Mutations in a nanobody designed against the molybdopterin synthase sulfur carrier subunit

The target was the molybdopterin synthase sulfur carrier subunit from Gammaproteobacteria.

Target sequence: MVEVLFFARIREQLGVDRLSLALPSAPINLQQFKQYLIENNDPSWAEVLLADNVVKAVNQEVVDDNHCLSEGDEIAFFPPVTGG

Starting nanobody, numbered sequentially: QLQLVESGGGLVQAGGSMRLSCAASGTIENYAVGWHRQAPGKQRELVAKIRRELIRQDDSVKGRFTISRDNTKNTVYLQMNSLKVEDTAVYYCAASEGIGRPPAYWGQGTQVTVSS

Predicted starting complex, target first:
């Protein structure tokens, strides 16, 4: 199982702060994983998760969409940090 | 219009197990279906719900409760293990149009009572 966390505006837009799911395949990268999340929910998730400015982290390290996932990972989505 | 009917509630001793079922009157494939519970004097709170492969659940039941579904029977199950007295509540099946959306349809509720 992986854990998915949604923070701040992302959490508010999706209406959920945390999900659990098994990875559908291996290997799978974050871009493929986002598409899987969208397919397993409603189309409004695409507008939120595929936005250019969404920050992604895996196990508390910021990553890009090519990052490969493993079972037990914690994946987080949040808006960009603004300078105060 | 989706109708939801719960079954499986009753009295159980602490540490015991119980399985709730929620049968839907139509396809549930595109709904998020699960349970909310309302303990005496408390607000109704989400326990767990499932949409396809996505699971959302309250931290207080993680590791003890397991939600699953059978789309061919339009039924969602809640397996409750290691039950505690504080799990005592009326459990309502609910369906929503997405894992993060509020419920659109509710069942009648089934009482779960955990005795010490």

All structures and binding outcomes here were computed predictions, and none was checked by experiment.

The first mutant changed isoleucine 55 to leucine in the binder's CDR2, and predicted binding was enhanced. Ile55 had formed a backbone-to-backbone hydrogen bond with target Ser20. Leucine kept that bond and also lay against target Met1 and Ser20, perhaps because branching farther from the backbone gave it a more suitable reach. This mutant became the template, the best design so far and the base for further mutations.

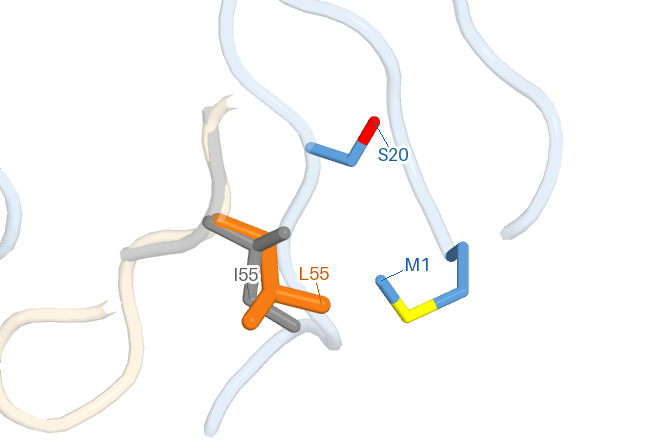
Isoleucine 55 to leucine, with the old side chain in gray, the new one in orange, and target Met1 and Ser20 in blue. Throughout, dashed lines are the polar contacts of just the one model drawn; the text counts only contacts that most of the models share.

Three changes were made to CDR3: glutamate 97 to tyrosine, glycine 98 to serine and isoleucine 99 to tyrosine. The predicted outcome was a steep decline in binding. Position 97 made no lasting contact either way, while Ser98 gained a hydrogen bond to target Asp42. Tyr99 reached target Val16 but gave up isoleucine's packing against Asn41 and Trp45, and binder Arg101 lost its salt bridge to target Asp42. No single mutation could be blamed, and none was kept.

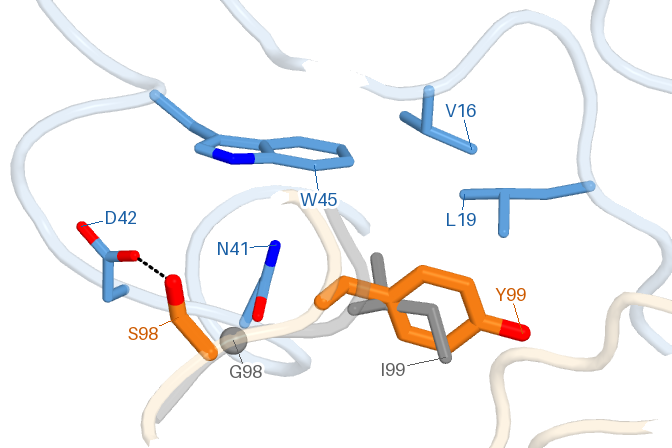
Isoleucine 99 to tyrosine and glycine 98 to serine, with target Val16, Leu19, Asn41, Asp42 and Trp45.

Leucine 54 to threonine, in CDR2, made for a much worse predicted binder. Leu54 had nestled among target Leu19, Leu21, Asn40 and Asn41, whereas the mutant could not be placed reliably on the target. A shorter, more polar side chain probably could not cover the two target leucines.

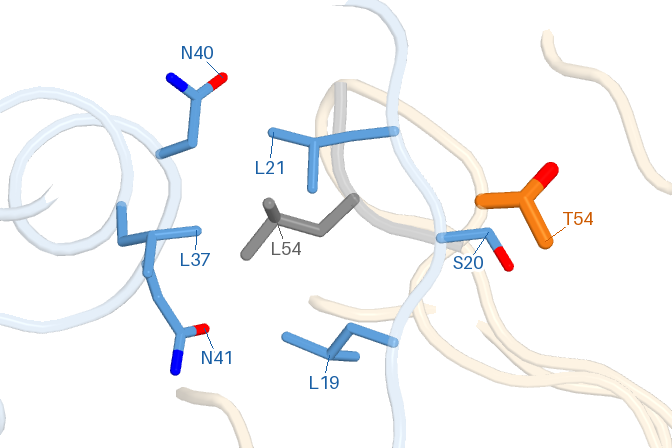
Leucine 54 to threonine, overlaid on the template's pose, with target Leu19, Leu21, Asn40 and Asn41.

The computed outcome of arginine 51 to glutamine, also in CDR2, was a large loss of binding. Arg51 had hydrogen-bonded to the backbone of target Asn40 and Asn41 and rested against Asn41. With glutamine, no dependable binding geometry emerged, suggesting that arginine's length and charged hydrogen-bond donors suited those backbone carbonyls.

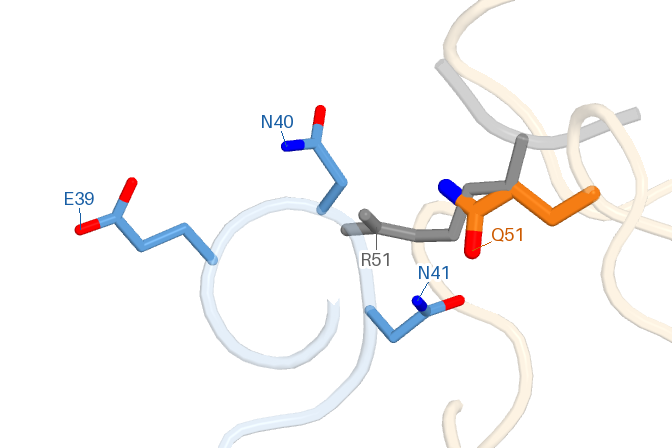
Arginine 51 to glutamine, beside target Glu39, Asn40 and Asn41.

With glutamate 53 to valine, the binder was predicted to rank far below the template. Glu53, in CDR2, had lain against target Tyr36 and Asn40, with its backbone hydrogen-bonded to Asn40. The mutant's position on the target was too uncertain for its contacts to explain the drop.

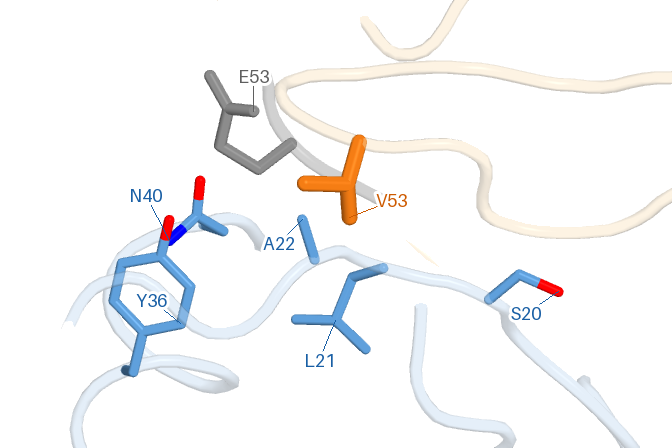
Glutamate 53 to valine, overlaid on the template's pose, near target Leu21, Tyr36 and Asn40.

Leucine 55 to tyrosine was examined next, and modelled binding was greatly diminished. Leu55 had touched target Met1 and Ser20 while pairing with the Ser20 backbone, but the mutant found no convincing placement. The aromatic ring may have been too bulky beside this target strand. The template kept its leucine.

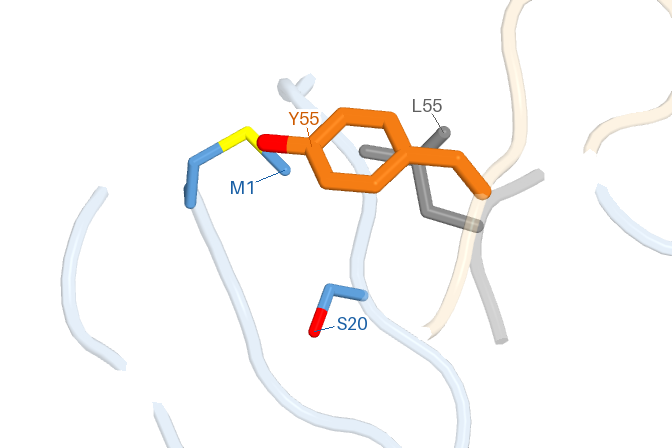
Leucine 55 to tyrosine, overlaid on the template's pose, with target Met1 and Ser20.

Three changes were then made to CDR2: glutamate 53 to valine, leucine 55 back to isoleucine and arginine 56 to tyrosine. The result was a large improvement in predicted binding, and this mutant became the template. Val53 lost the backbone hydrogen bond to target Asn40 but packed against Leu21 as well as Tyr36 and Asn40. Ile55 kept only the backbone bond to target Ser20. Tyr56 covered target Val16, as arginine had, and extended to Arg18. Elsewhere, binder framework residue Asp59 gained a salt bridge to target Arg18, and binder Ile99 traded target Trp45 for Val16.

Removing a positive charge near target Arg18 may have helped, although that mutation was not tested alone. Val53 had been very damaging by itself, so its effect evidently depended on its neighbors.

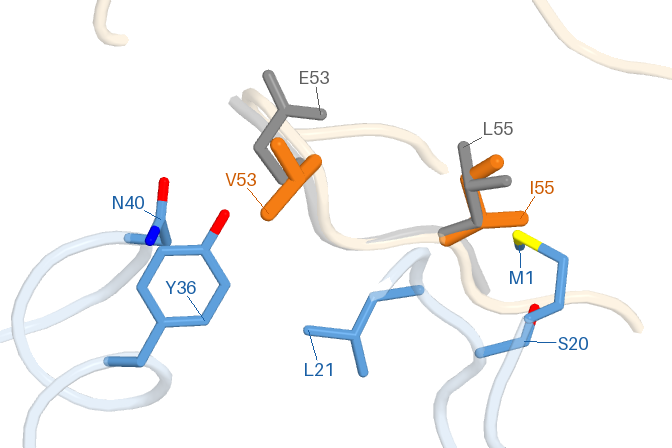
Glutamate 53 to valine and leucine 55 to isoleucine, with target Met1, Ser20, Leu21, Tyr36 and Asn40.

Tyrosine 56 to glutamate made for an essentially unchanged binder in the prediction. Glutamate still touched target Val16, but lost the packing against Arg18 and sat near the like charge of Asp17. Binder Lys62 came close to target Arg18, another like charge, while binder Ile99 regained target Trp45. An aromatic ring thus seemed dispensable at position 56, though the template retained it.

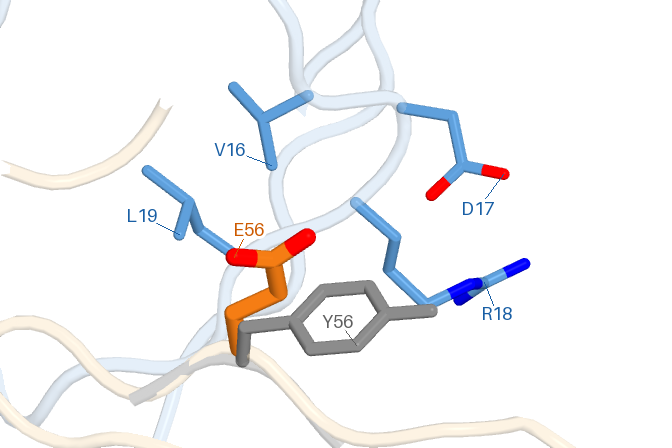
Tyrosine 56 to glutamate, alongside target Val16, Asp17, Arg18 and Leu19.

The predicted outcome of glycine 98 to tyrosine, in CDR3, was an improvement in binding. Glycine had only grazed target Asn41, whereas the tyrosine spread across Asn41, Asp42 and Pro43. Aromatic rings stack well against proline, and the added surface probably outweighed the loss of binder Arg51's hydrogen bond to the target Asn41 backbone. Tyr98 was carried into the template.

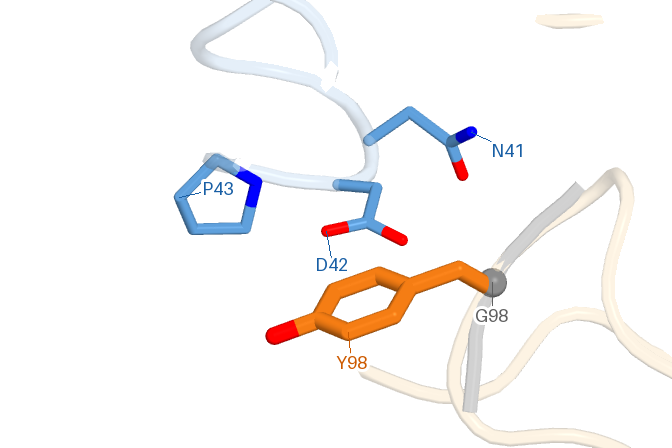
Glycine 98 to tyrosine, with target Asn41, Asp42 and Pro43.

With arginine 52 to serine, isoleucine 55 to serine and tyrosine 98 to histidine, predicted binding ranked below the template's. Ser52 hydrogen-bonded to target Asn40 in place of arginine's bond to the Glu39 backbone, and Ser55 added a bond to the target Ser20 backbone. His98 and binder Arg51 both bonded to the backbone of target Asn41, but the contact with target Pro43 disappeared. The extra hydrogen bonds brought no net benefit, possibly because polar groups must shed water to form them.

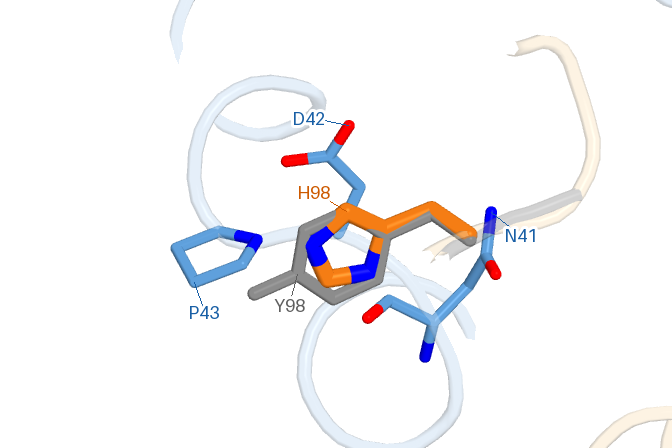
Tyrosine 98 to histidine, with target Asn41, Asp42 and Pro43.

When isoleucine 99 to valine was examined in CDR3, computed binding was largely unaffected. Valine kept the backbone hydrogen bond to target Asn41 and the contact with Val16, and leaned on Asn41 instead of Leu19. A slightly smaller branched hydrophobe appeared adequate, but Ile99 stayed in the template.

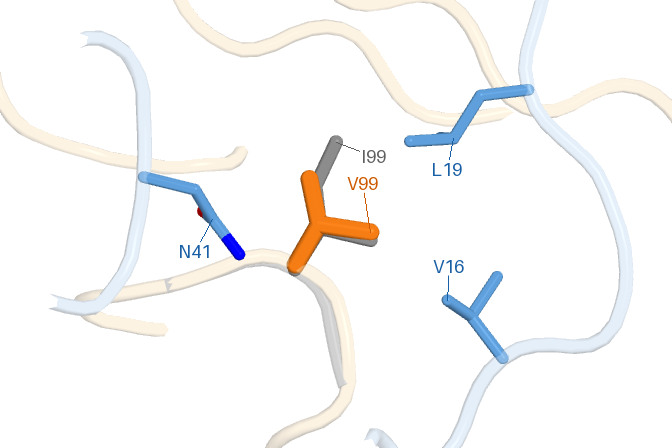
Isoleucine 99 to valine, among target Val16, Leu19 and Asn41.

A change was made at the next CDR3 position, glycine 100 to tryptophan, and predicted binding declined sharply. Glycine had just brushed target Leu14 and Gly15. Tryptophan pressed against target Gly15, Asp42 and Trp45 and hydrogen-bonded to Asp42, which lost its salt bridge with binder Arg101. Fitting so large a ring may have cost the loop more than the new contacts returned.

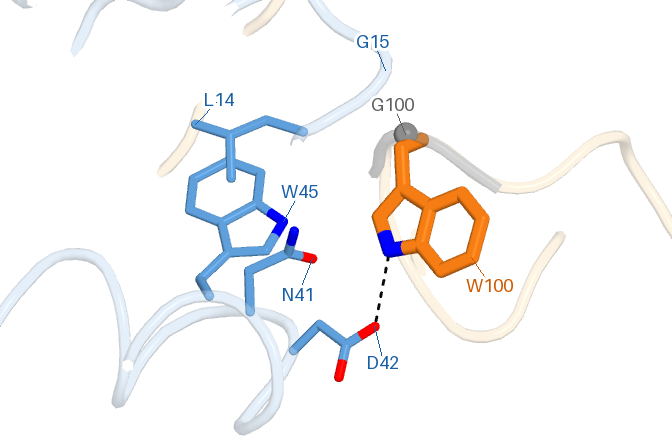
Glycine 100 to tryptophan, with target Leu14, Gly15, Asn41, Asp42 and Trp45.

Glycine 100 to valine made for a worse predicted binder. Valine met target Gly15 and Val16, but binder Ile99 shifted from target Val16 and Leu19 to Asn41. Binder Tyr56 also lost target Arg18, although binder Ile55 gained packing against target Ser20. A side chain that branched so close to the backbone may have unsettled its neighbors.

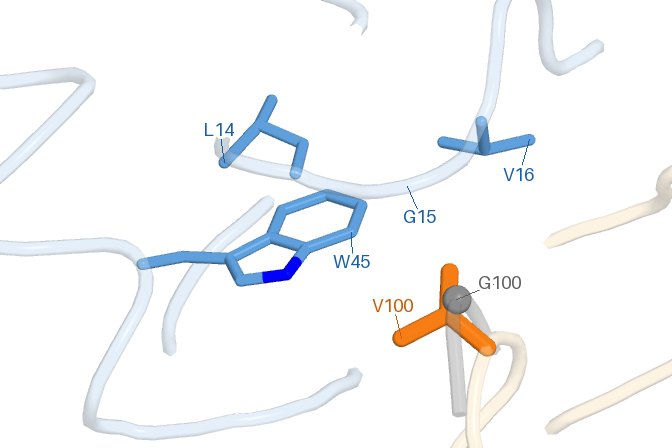
Glycine 100 to valine, with target Leu14, Gly15, Val16 and Trp45.

The modelled outcome of combining arginine 52 to lysine, isoleucine 55 to leucine and arginine 101 to lysine was a large loss of binding. Lys52 only skimmed target Glu39 and Asn40, without arginine's hydrogen bond. Leu55 lost the backbone pairing with target Ser20 and scarcely reached Leu21, and Lys101 in CDR3 did not maintain the salt bridge to target Asp42. Each swap was chemically conservative, yet together they removed contacts from both loops, and their shares of the loss could not be separated.

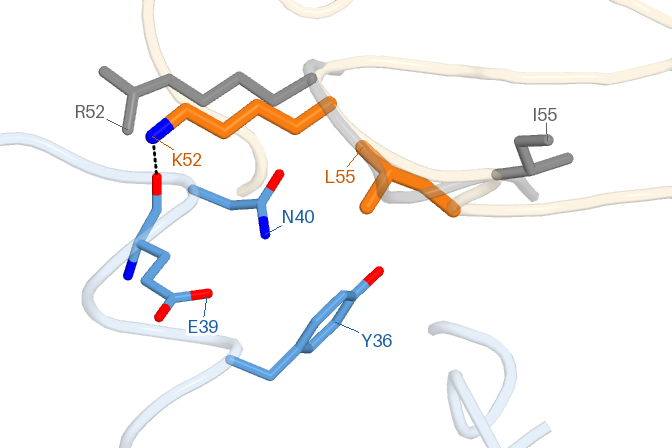
Isoleucine 55 to leucine and arginine 52 to lysine, with the template overlaid on the mutant's pose, near target Tyr36, Glu39 and Asn40.

With arginine 52 to leucine, the binder was predicted to rank alongside the template. Leucine stayed against target Asn40 but made no hydrogen bond to the Glu39 backbone. That bond and the positive charge therefore seemed to add little here. The template was left as it was.

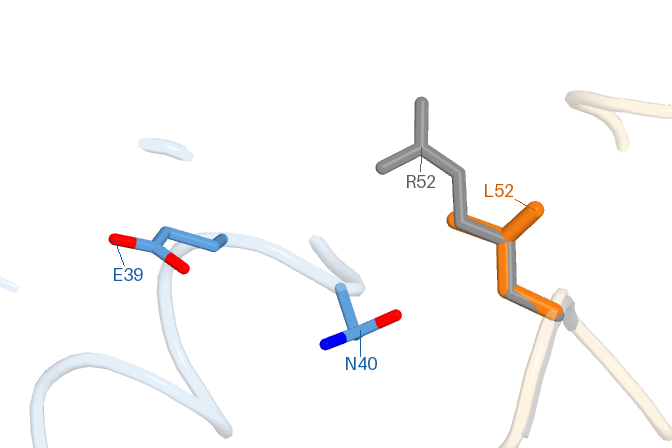
Arginine 52 to leucine, beside target Glu39 and Asn40.

Leucine 54 to phenylalanine was examined, and it diminished predicted binding. The ring kept target Leu19, Leu21 and Asn40 and reached Tyr36 and Leu37, but left Asn41. Binder Arg51 also stopped packing against target Asn41, and binder Arg52 exchanged its earlier contacts for a hydrogen bond to target Asn40. Although binder Ile99 picked up target Trp45, the larger ring seemed to disturb the fit of CDR2.

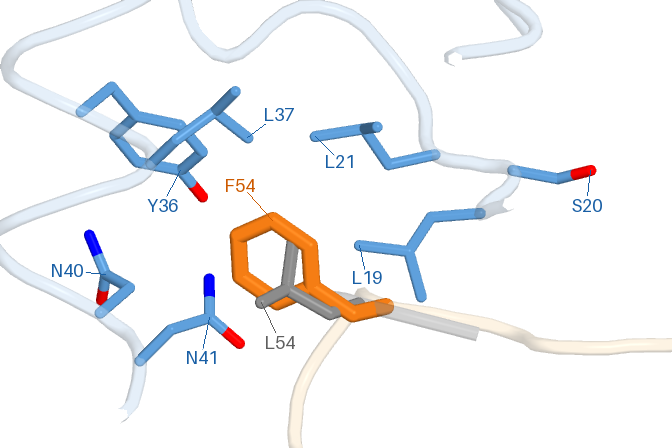
Leucine 54 to phenylalanine, among target Leu19, Leu21, Tyr36, Leu37, Asn40 and Asn41.

Three changes were made together: valine 53 to tyrosine, isoleucine 55 to leucine and tyrosine 98 to leucine. The computed outcome was a severe decline in binding. Positions 53 and 55 kept their partners, but Leu98 fell short of target Pro43. Binder Leu54 lost target Leu21, and binder Arg101 its salt bridge to target Asp42. New contacts from binder Arg51 to target Asn41 and from binder Ile99 to target Trp45 apparently did not compensate. Which mutation mattered most was unresolved.

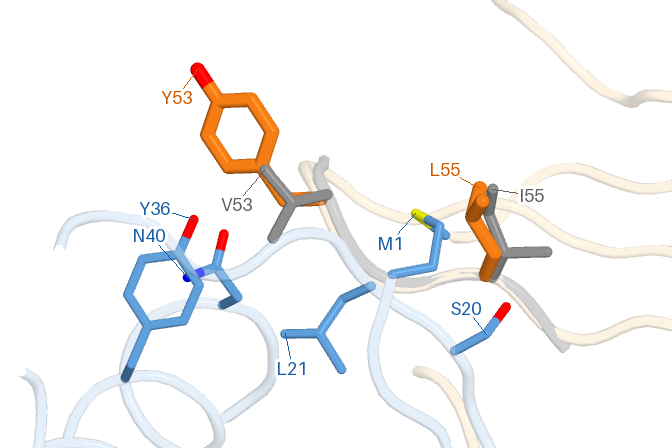
Valine 53 to tyrosine and isoleucine 55 to leucine, with target Met1, Ser20, Leu21, Tyr36 and Asn40.

Glycine 100 to histidine made for a binder of about the same predicted strength, and it was not adopted. Where glycine had made little contact, histidine lay against target Leu14, Gly15, Asp42 and Trp45 and hydrogen-bonded to Asn41. Binder Ile55 and Ile99 gained some packing, but Tyr56 and Ile99 both left target Val16, so gains and losses may have cancelled. Binder Arg101 again lost its salt bridge, which suggested that this loss alone did not account for the tryptophan result.

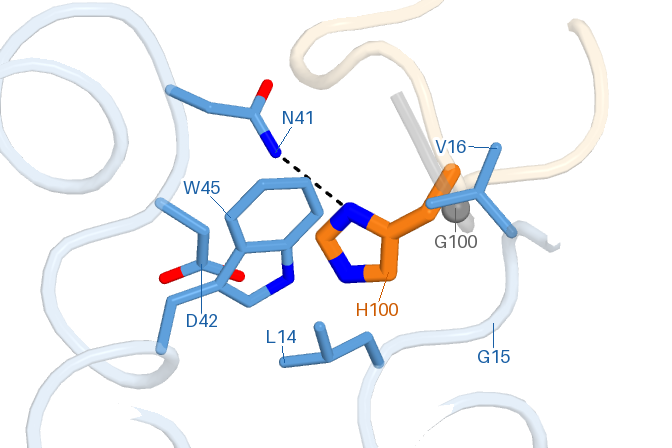
Glycine 100 to histidine, with target Leu14, Gly15, Val16, Asn41, Asp42 and Trp45.

The best design overall differed from the start by glutamate 53 to valine, arginine 56 to tyrosine and glycine 98 to tyrosine. It was predicted to bind far better than the starting nanobody, and its interface was modelled with confidence.

Final sequence: QLQLVESGGGLVQAGGSMRLSCAASGTIENYAVGWHRQAPGKQRELVAKIRRVLIYQDDSVKGRFTISRDNTKNTVYLQMNSLKVEDTAVYYCAASEYIGRPPAYWGQGTQVTVSS

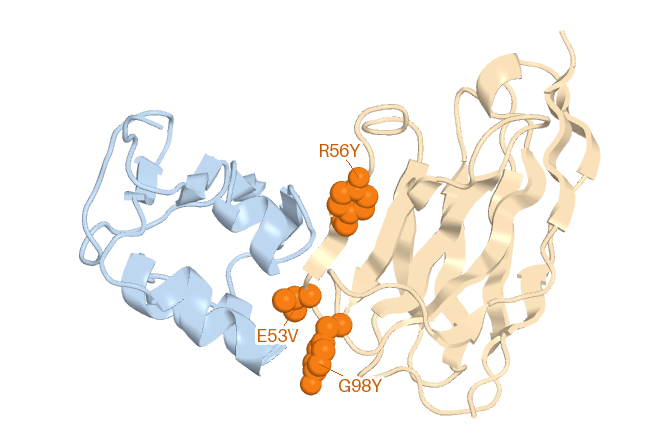
The whole final complex, with the target in pale blue, the binder in pale orange and the side chains that differ from the start as orange spheres.

In CDR2, the predictions favored arginine at binder position 51, bonded to the backbone of target Asn40, and leucine at 54, set against target Leu19 and Leu21. Valine at 53, facing target Tyr36 and Asn40, was favored only in the company of binder Ile55 and Tyr56, a combination that also brought binder Asp59 into a salt bridge with target Arg18. Position 55 suited an aliphatic residue with its backbone paired to target Ser20: leucine was better in the starting context, while the best design carried isoleucine. Positions 52 and 56 were more forgiving, accepting leucine and glutamate respectively.

In CDR3, the predictions favored tyrosine at 98, reaching target Pro43, and isoleucine or valine at 99, with a backbone hydrogen bond to target Asn41. Position 100 suited glycine or histidine, and the best design kept Arg101 paired with target Asp42. Across the binder, the predictions argued against glutamine at 51, threonine or phenylalanine at 54, tyrosine at 55, and valine or tryptophan at 100. They also gave little reward for extra contacts that came at the expense of established ones.